# Side-chain swaps in a nanobody against ComJ

The target is competence protein J (ComJ) from Pseudomonadota.

Target sequence: MATTVGLEVSYGQLAVFASSLKQPFNDWTDQHVSQGFAWRPGSVSFRTMVEAGRHSIEIDVANHVGAIHADVVRVIEVPFESPADGAVEVGSIAETVPLSLPPGSFLLRCEFLQPAGGAGERVRLTFAKKDAPRFAVVRADPELSASGELLTTAQPAPG

Starting nanobody, numbered sequentially rather than by an antibody scheme: DVQLVESGGGLVNPGGSLRLSCAASGRTISNYAMGWFRQAPGKEREFVVAILADGTTYDAVSLEGRFTISRDNAKNTVYLQINSLRPEDTAVYYCASSERDLGGRASASLMYDYWGQGTLVTVSS

All structures and effects on binding described here are computed predictions, and none has been tested experimentally.

## L52K

The first design swaps Leu52, a CDR2 residue that only grazes the target's Tyr11, for lysine. It underperforms the starting nanobody in silico, so the start remains the running best. The variant has no reliable docked position, and the faint original contact does little to explain why.

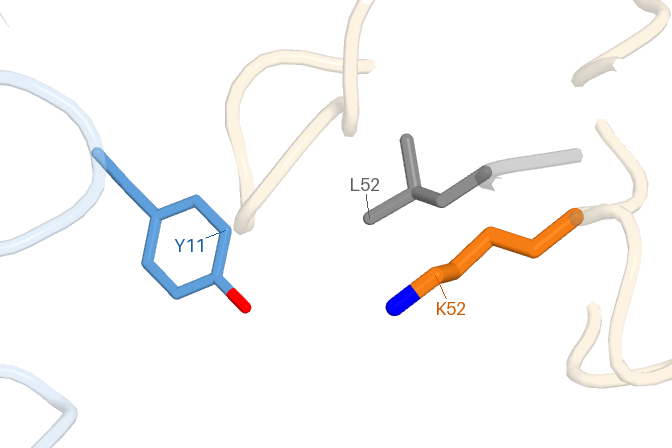
L52K beside target Tyr11, with the old side chain in gray, the new one in orange and the target in blue. The close-ups each come from a single predicted structure, whose polar contacts are dashed; some don't hold up in repeat predictions, and the text doesn't count them.

## L102N

Leu102 in CDR3 also makes only glancing contact with target Tyr11, and here it becomes asparagine. The swap is predicted to be strongly deleterious. The complex cannot be modeled with confidence, which hints that this leucine matters more than its contacts suggest.

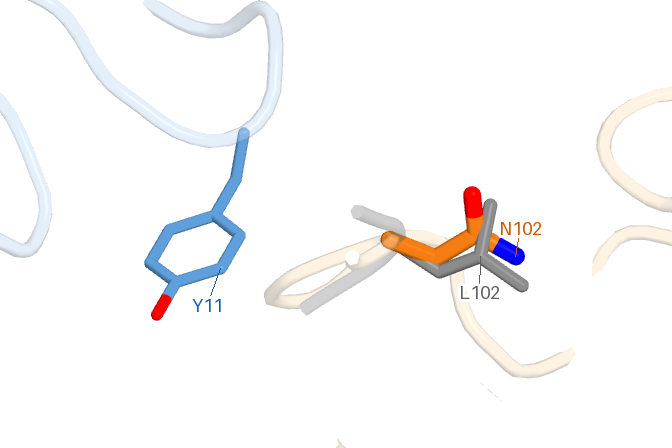
L102N, shown with target Tyr11.

## L102F

The same leucine, at the edge of target Tyr11, is exchanged for a larger, aromatic phenylalanine. A large predicted loss follows, again without a dependable binding mode. Hydrophobic character alone is evidently not enough here.

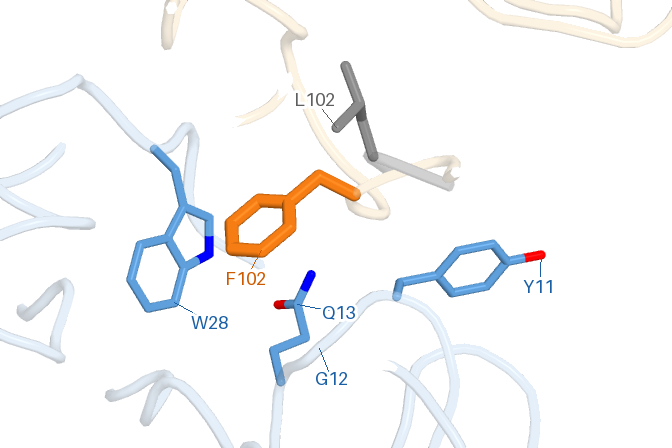
L102F among target Tyr11, Gly12, Gln13 and Trp28.

## L102D

Aspartate brings a negative charge to position 102, where leucine brushes target Tyr11. This design is far inferior to the start by the score, and its placement is uncertain. With polar, aromatic and acidic replacements all faring poorly, leucine's particular shape may be supporting the CDR3 loop.

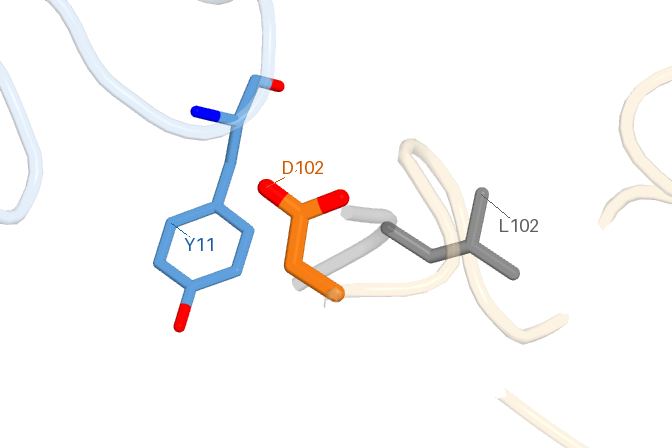
L102D near target Tyr11, with the variant overlaid on the earlier design's pose.

## R100G

Arg100 of CDR3 lies against the target's Glu51, and glycine removes its side chain altogether. The swap is predicted to be very harmful. No convincing complex emerges, perhaps because glycine both gives up a positive charge near the acidic residue and loosens the loop.

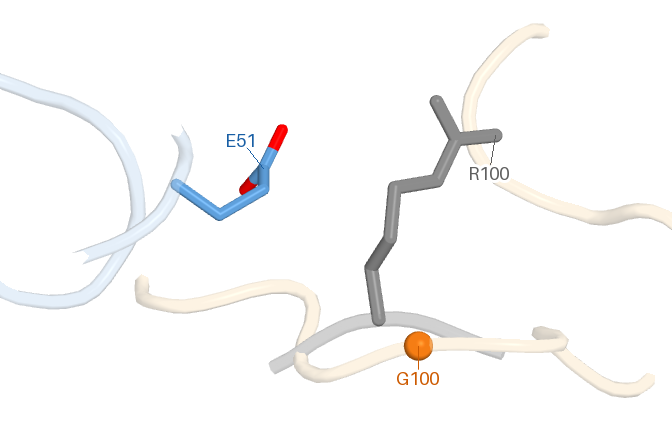
R100G near target Glu51, with the variant superposed on the earlier design's pose.

## D101S+S107V

Two CDR3 residues change together: Asp101, which rests on target Tyr11, and Ser107, which hydrogen-bonds to target Asp27. The pair underperforms by a wide margin in silico, and the starting nanobody stays the running best. The docking is unreliable. Valine lacks the hydroxyl needed for serine's bond, but that cost cannot be separated from the effect of D101S.

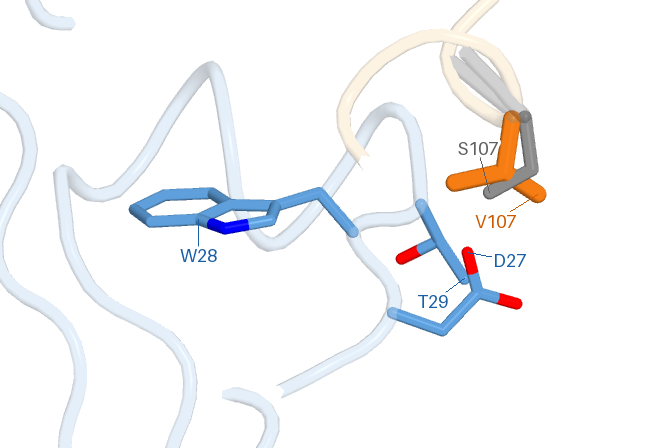
S107V with target Asp27, Trp28 and Thr29, the variant overlaid on the earlier design's pose.

## G103Y+R105F

This design places two aromatic rings in CDR3. Gly103 scarcely reaches target Tyr11. Arg105 hydrogen-bonds to the Tyr11 backbone, leans on target Trp28 and forms a salt bridge with target Glu51, while sitting near the like charge of target Arg47.

The combination is predicted to be beneficial and becomes the running best. Tyr103 packs against the target's Tyr11, Phe25 and Ile93, and its backbone hydrogen-bonds to target Gln13. Phe105 contacts the target's Gly12, Gln13, Trp28 and Val33. Added nonpolar packing and relief of charge repulsion may outweigh the lost polar bonds, although this design cannot apportion the gain between the swaps.

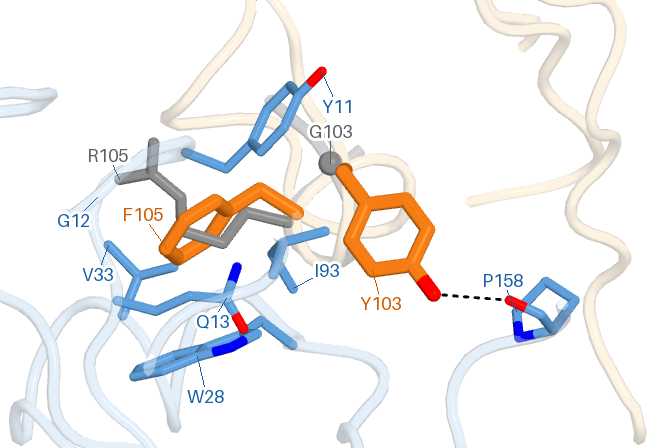
G103Y+R105F amid target Tyr11, Gly12, Gln13, Trp28, Val33, Ile93 and Pro158.

## Y103G

Returning position 103 to glycine removes the ring that lies on target Tyr11, Phe25 and Ile93, and leaves R105F as the only change from the start. The result is a large predicted loss against the running best, with no trustworthy pose. Phe105 therefore does not deliver the earlier gain alone and appears to need Tyr103 alongside it.

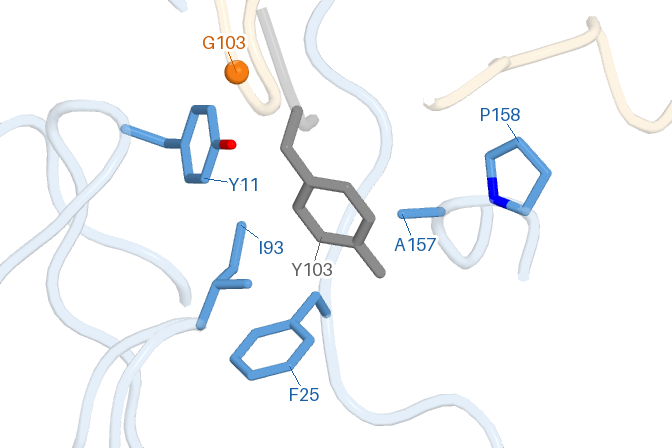
Y103G with target Tyr11, Phe25, Ile93, Ala157 and Pro158.

## Y103D

Aspartate now replaces Tyr103 at the patch formed by target Tyr11, Phe25 and Ile93. It is predicted to be highly deleterious, and the nanobody finds no well-defined position. A short, charged side chain is probably a poor substitute for a broad ring on this largely nonpolar surface.

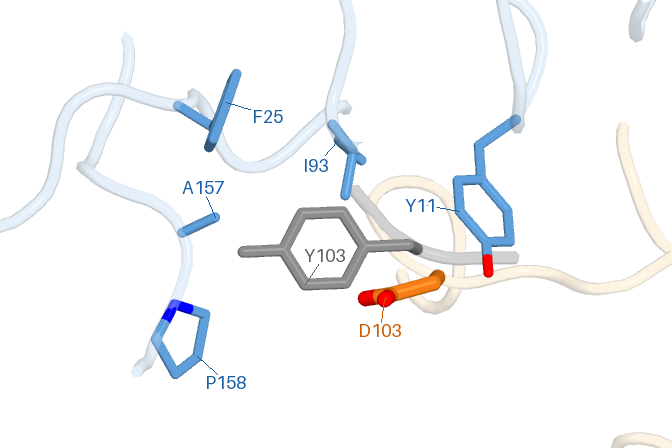
Y103D with target Tyr11, Phe25, Ile93, Ala157 and Pro158.

## G104N

Gly104 of CDR3, whose main chain hydrogen-bonds to that of target Trp28, becomes asparagine. The design outperforms the running best in silico and takes its place.

Asn104 keeps the Trp28 bond, adds hydrogen bonds to target Gln13 and the backbone of target Asn26, and touches target Ala157. Nearby, binder Tyr103 gives up its backbone bond to Gln13, and binder Phe105 gains contact with target Arg47. The small amide, able both to donate and to accept hydrogen bonds, probably satisfies polar groups that glycine cannot reach.

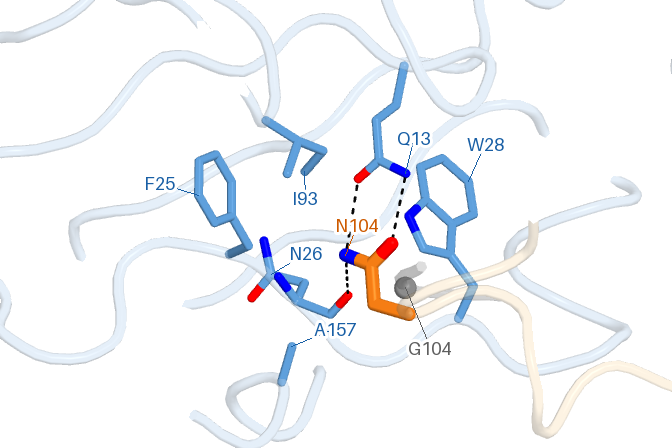
G104N surrounded by target Gln13, Phe25, Asn26, Trp28, Ile93 and Ala157.

## Y58F+S107I

Both swaps remove a hydroxyl. Tyr58 in CDR2 rests on target Pro158, while Ser107 now hydrogen-bonds to target Asp27 and the backbone of target Trp28. Together the swaps are predicted to be harmful, and neither is kept.

Phe58 has no consistent contact with the target, and Ile107 meets Asp27 and Trp28 without hydrogen bonds. Covering a carboxylate with hydrocarbon is a plausible cost, but either swap could be responsible.

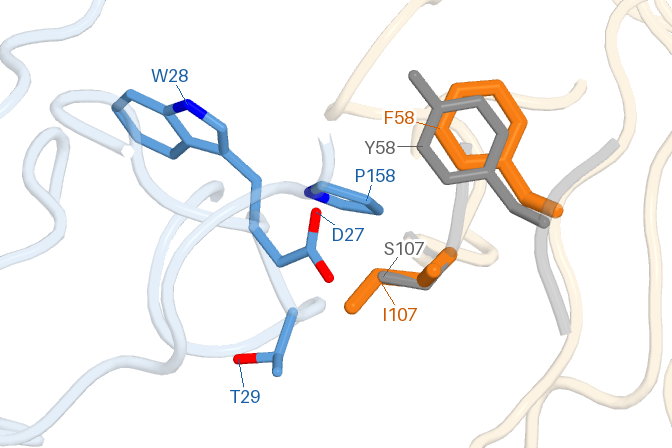
Y58F+S107I with target Asp27, Trp28, Thr29 and Pro158.

## Y103M+M111I

Methionine replaces Tyr103, which packs against target Tyr11 and Ile93, and isoleucine replaces CDR3 Met111, which touches target Val33. By the score, this design is much inferior to the running best. It yields no credible complex. The result fits a need for a ring at position 103, though branching at position 111 may also contribute.

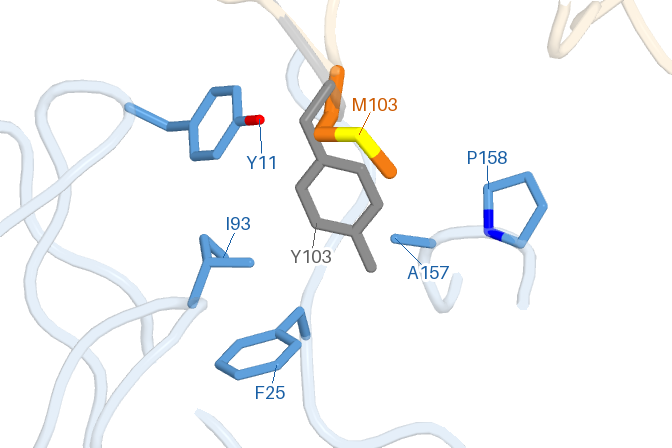
Y103M with target Tyr11, Phe25, Ile93, Ala157 and Pro158, the variant superposed on the earlier design's pose.

## L110Q

Leu110 of CDR3 sits against Asp30 and Val33 in a target helix, and its backbone hydrogen-bonds to Asp30. Swapping it for glutamine gives a predicted loss.

Gln110 retains that bond and the Val33 contact, and even adds hydrogen bonds to Asp30 and target Ser34. The contacts thus do not explain the outcome. The new bonds may simply replace bonds to water, while leucine offers better nonpolar packing.

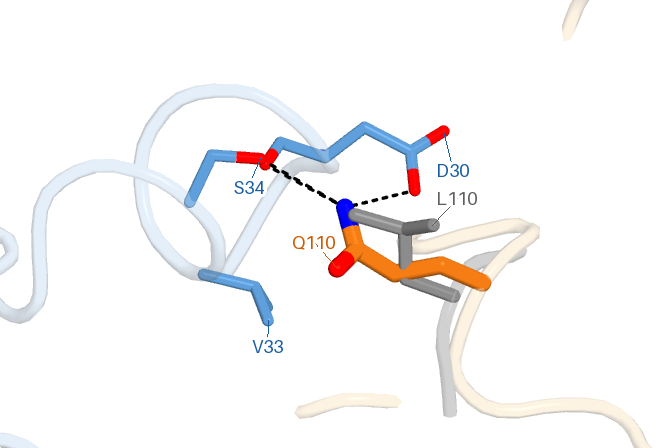
L110Q against target Asp30, Val33 and Ser34.

## L102I

Isoleucine, an isomer of leucine, takes position 102 at the fringe of target Tyr11. Conservative as it is, the swap is predicted to be severely deleterious. Ile102 grazes Tyr11 just as leucine does, so the contacts offer no explanation. Moving the branch point closer to the backbone may disturb the loop.

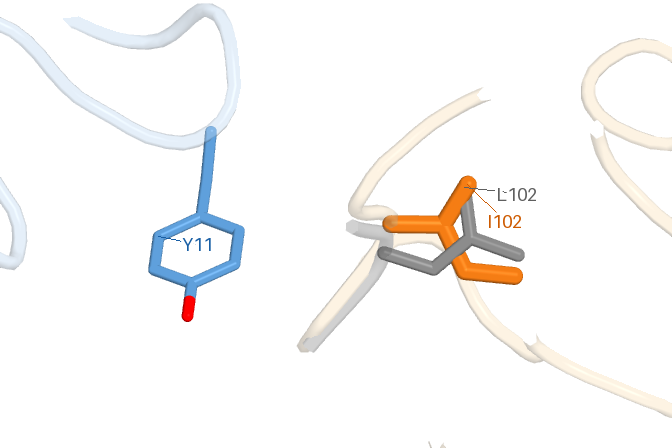
L102I next to target Tyr11.

## L110P

Proline replaces Leu110, which bonds through its backbone to target Asp30 and packs against Asp30 and Val33. The design underperforms badly in silico.

Pro110 still touches Asp30 but loses the hydrogen bond and the contact with Val33, which binder Ala108 now reaches. Proline has no backbone NH to donate, which may be why it fares worse than glutamine.

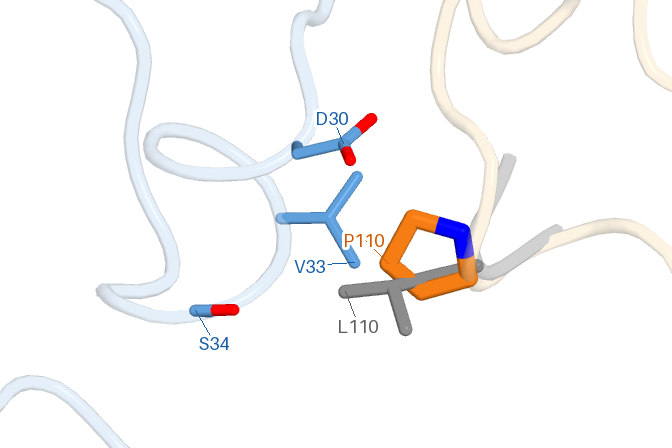
L110P against target Asp30, Val33 and Ser34.

## F105L

Phe105, which spans the target's Gly12, Gln13, Trp28, Val33 and Arg47, is reduced to leucine. The swap is predicted to be helpful, and this design is the new running best.

Leu105 keeps only the Trp28 contact. Elsewhere on the binder, framework Val61 meets target Asp27 and Pro158, Ala108 reaches target Val33, and Asn104 leaves target Ala157. A smaller nonpolar side chain may let the nanobody settle more comfortably, with contacts spread over other residues.

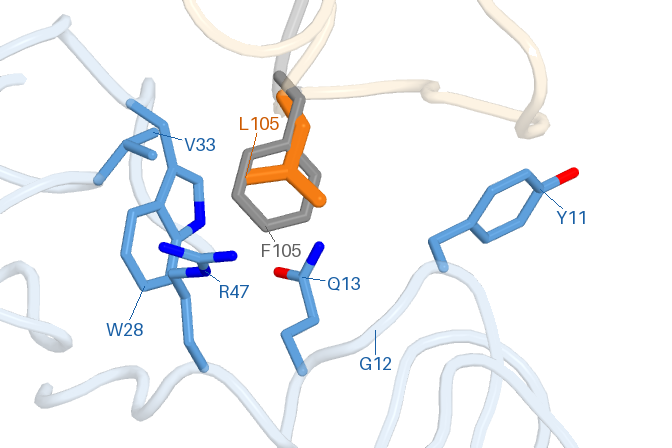
F105L among target Tyr11, Gly12, Gln13, Trp28, Val33 and Arg47.

## L102P

Leu102, still only skimming target Tyr11, is swapped for proline. The predicted loss is large, and no reliable docking remains. Proline restricts the backbone, but given the other variants here, the simpler inference is that the loop depends on leucine's own shape.

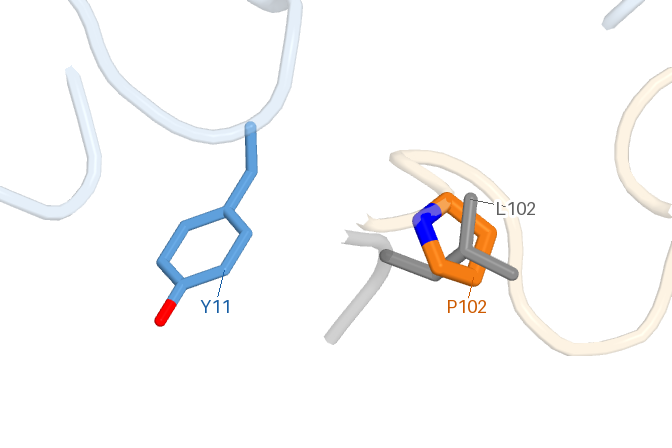
L102P near target Tyr11, with the variant overlaid on the earlier design's pose.

## N104Y+S109R

Two small polar CDR3 residues become large ones. Asn104 hydrogen-bonds to target Gln13 and the backbones of target Asn26 and Trp28, while Ser109 bonds to target Asp30 through both backbone and side chain. The pair is predicted to be very harmful and is not carried forward.

Tyr104 loses asparagine's bonds, instead packing against target Phe25, Ile93 and Ala157 and bonding to the backbone of target Pro158. Arg109 keeps its backbone bond to Asp30 and forms a salt bridge with it. Binder Arg100 trades a salt bridge with target Glu51 for one with target Glu143, and binder Val61 leaves target Asp27. Binder Asp101 and Ser107 gain bonds to target Glu51 and Trp28, respectively. The added bulk seems to shift the loop, though neither swap is tested alone.

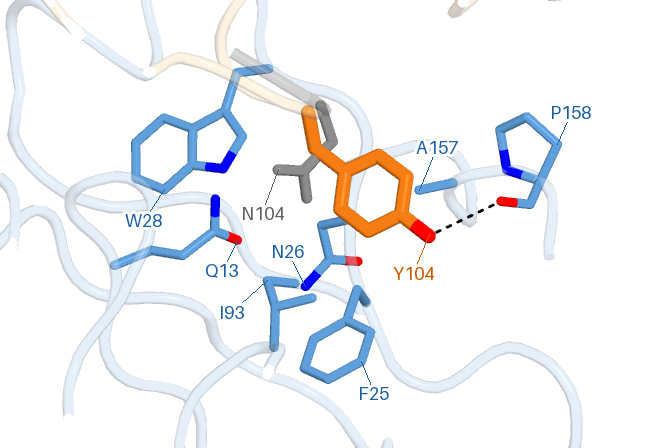
N104Y with target Gln13, Phe25, Asn26, Trp28, Ile93, Ala157 and Pro158.

## The best design and what ComJ favors

The best design overall carries G103Y+G104N+R105L. It far outperforms the start in silico, and its interface is modeled with confidence.

Final sequence: DVQLVESGGGLVNPGGSLRLSCAASGRTISNYAMGWFRQAPGKEREFVVAILADGTTYDAVSLEGRFTISRDNAKNTVYLQINSLRPEDTAVYYCASSERDLYNLASASLMYDYWGQGTLVTVSS

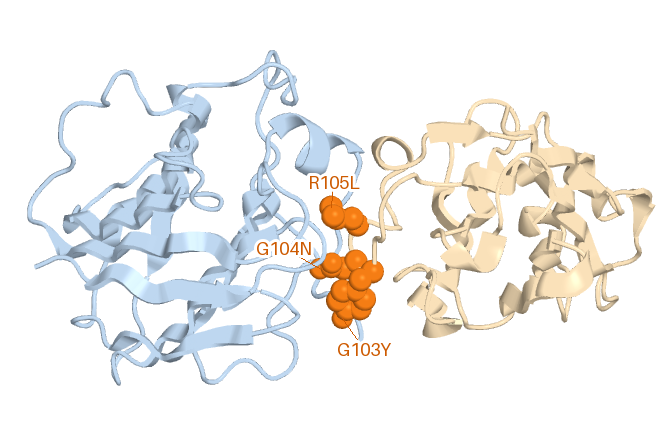
The final complex, with the target in pale blue, the binder in pale orange and the side chains that differ from the start as orange spheres.

The predictions favor a CDR3 that follows the target from Asn26 to Val33, held by backbone hydrogen bonds from binder positions 104 and 108 to Trp28 and from 109 and 110 to Asp30. They favor tyrosine at 103 against target Tyr11 and Ile93, a small amide at 104 for target Gln13 and Asn26, and a medium-sized nonpolar residue at 105 against target Trp28.

Around this core, the models support keeping binder Arg100 opposite target Glu51, and Leu110 and Met111 against target Val33. Binder Tyr58 and Val61 cover target Asp27 and Pro158. Serines at 107 and 109 suit the target's Asp27 and Asp30, although the evidence for them, as for Tyr58, Asp101 and Met111, comes only from paired swaps.

The predictions disfavor glycine at 100, glycine or aspartate at 103, glutamine and especially proline at 110, lysine at 52, and every tested replacement of Leu102. On this target, extra contacts need not bring a predicted gain, and a residue that makes almost none can still be important to keep.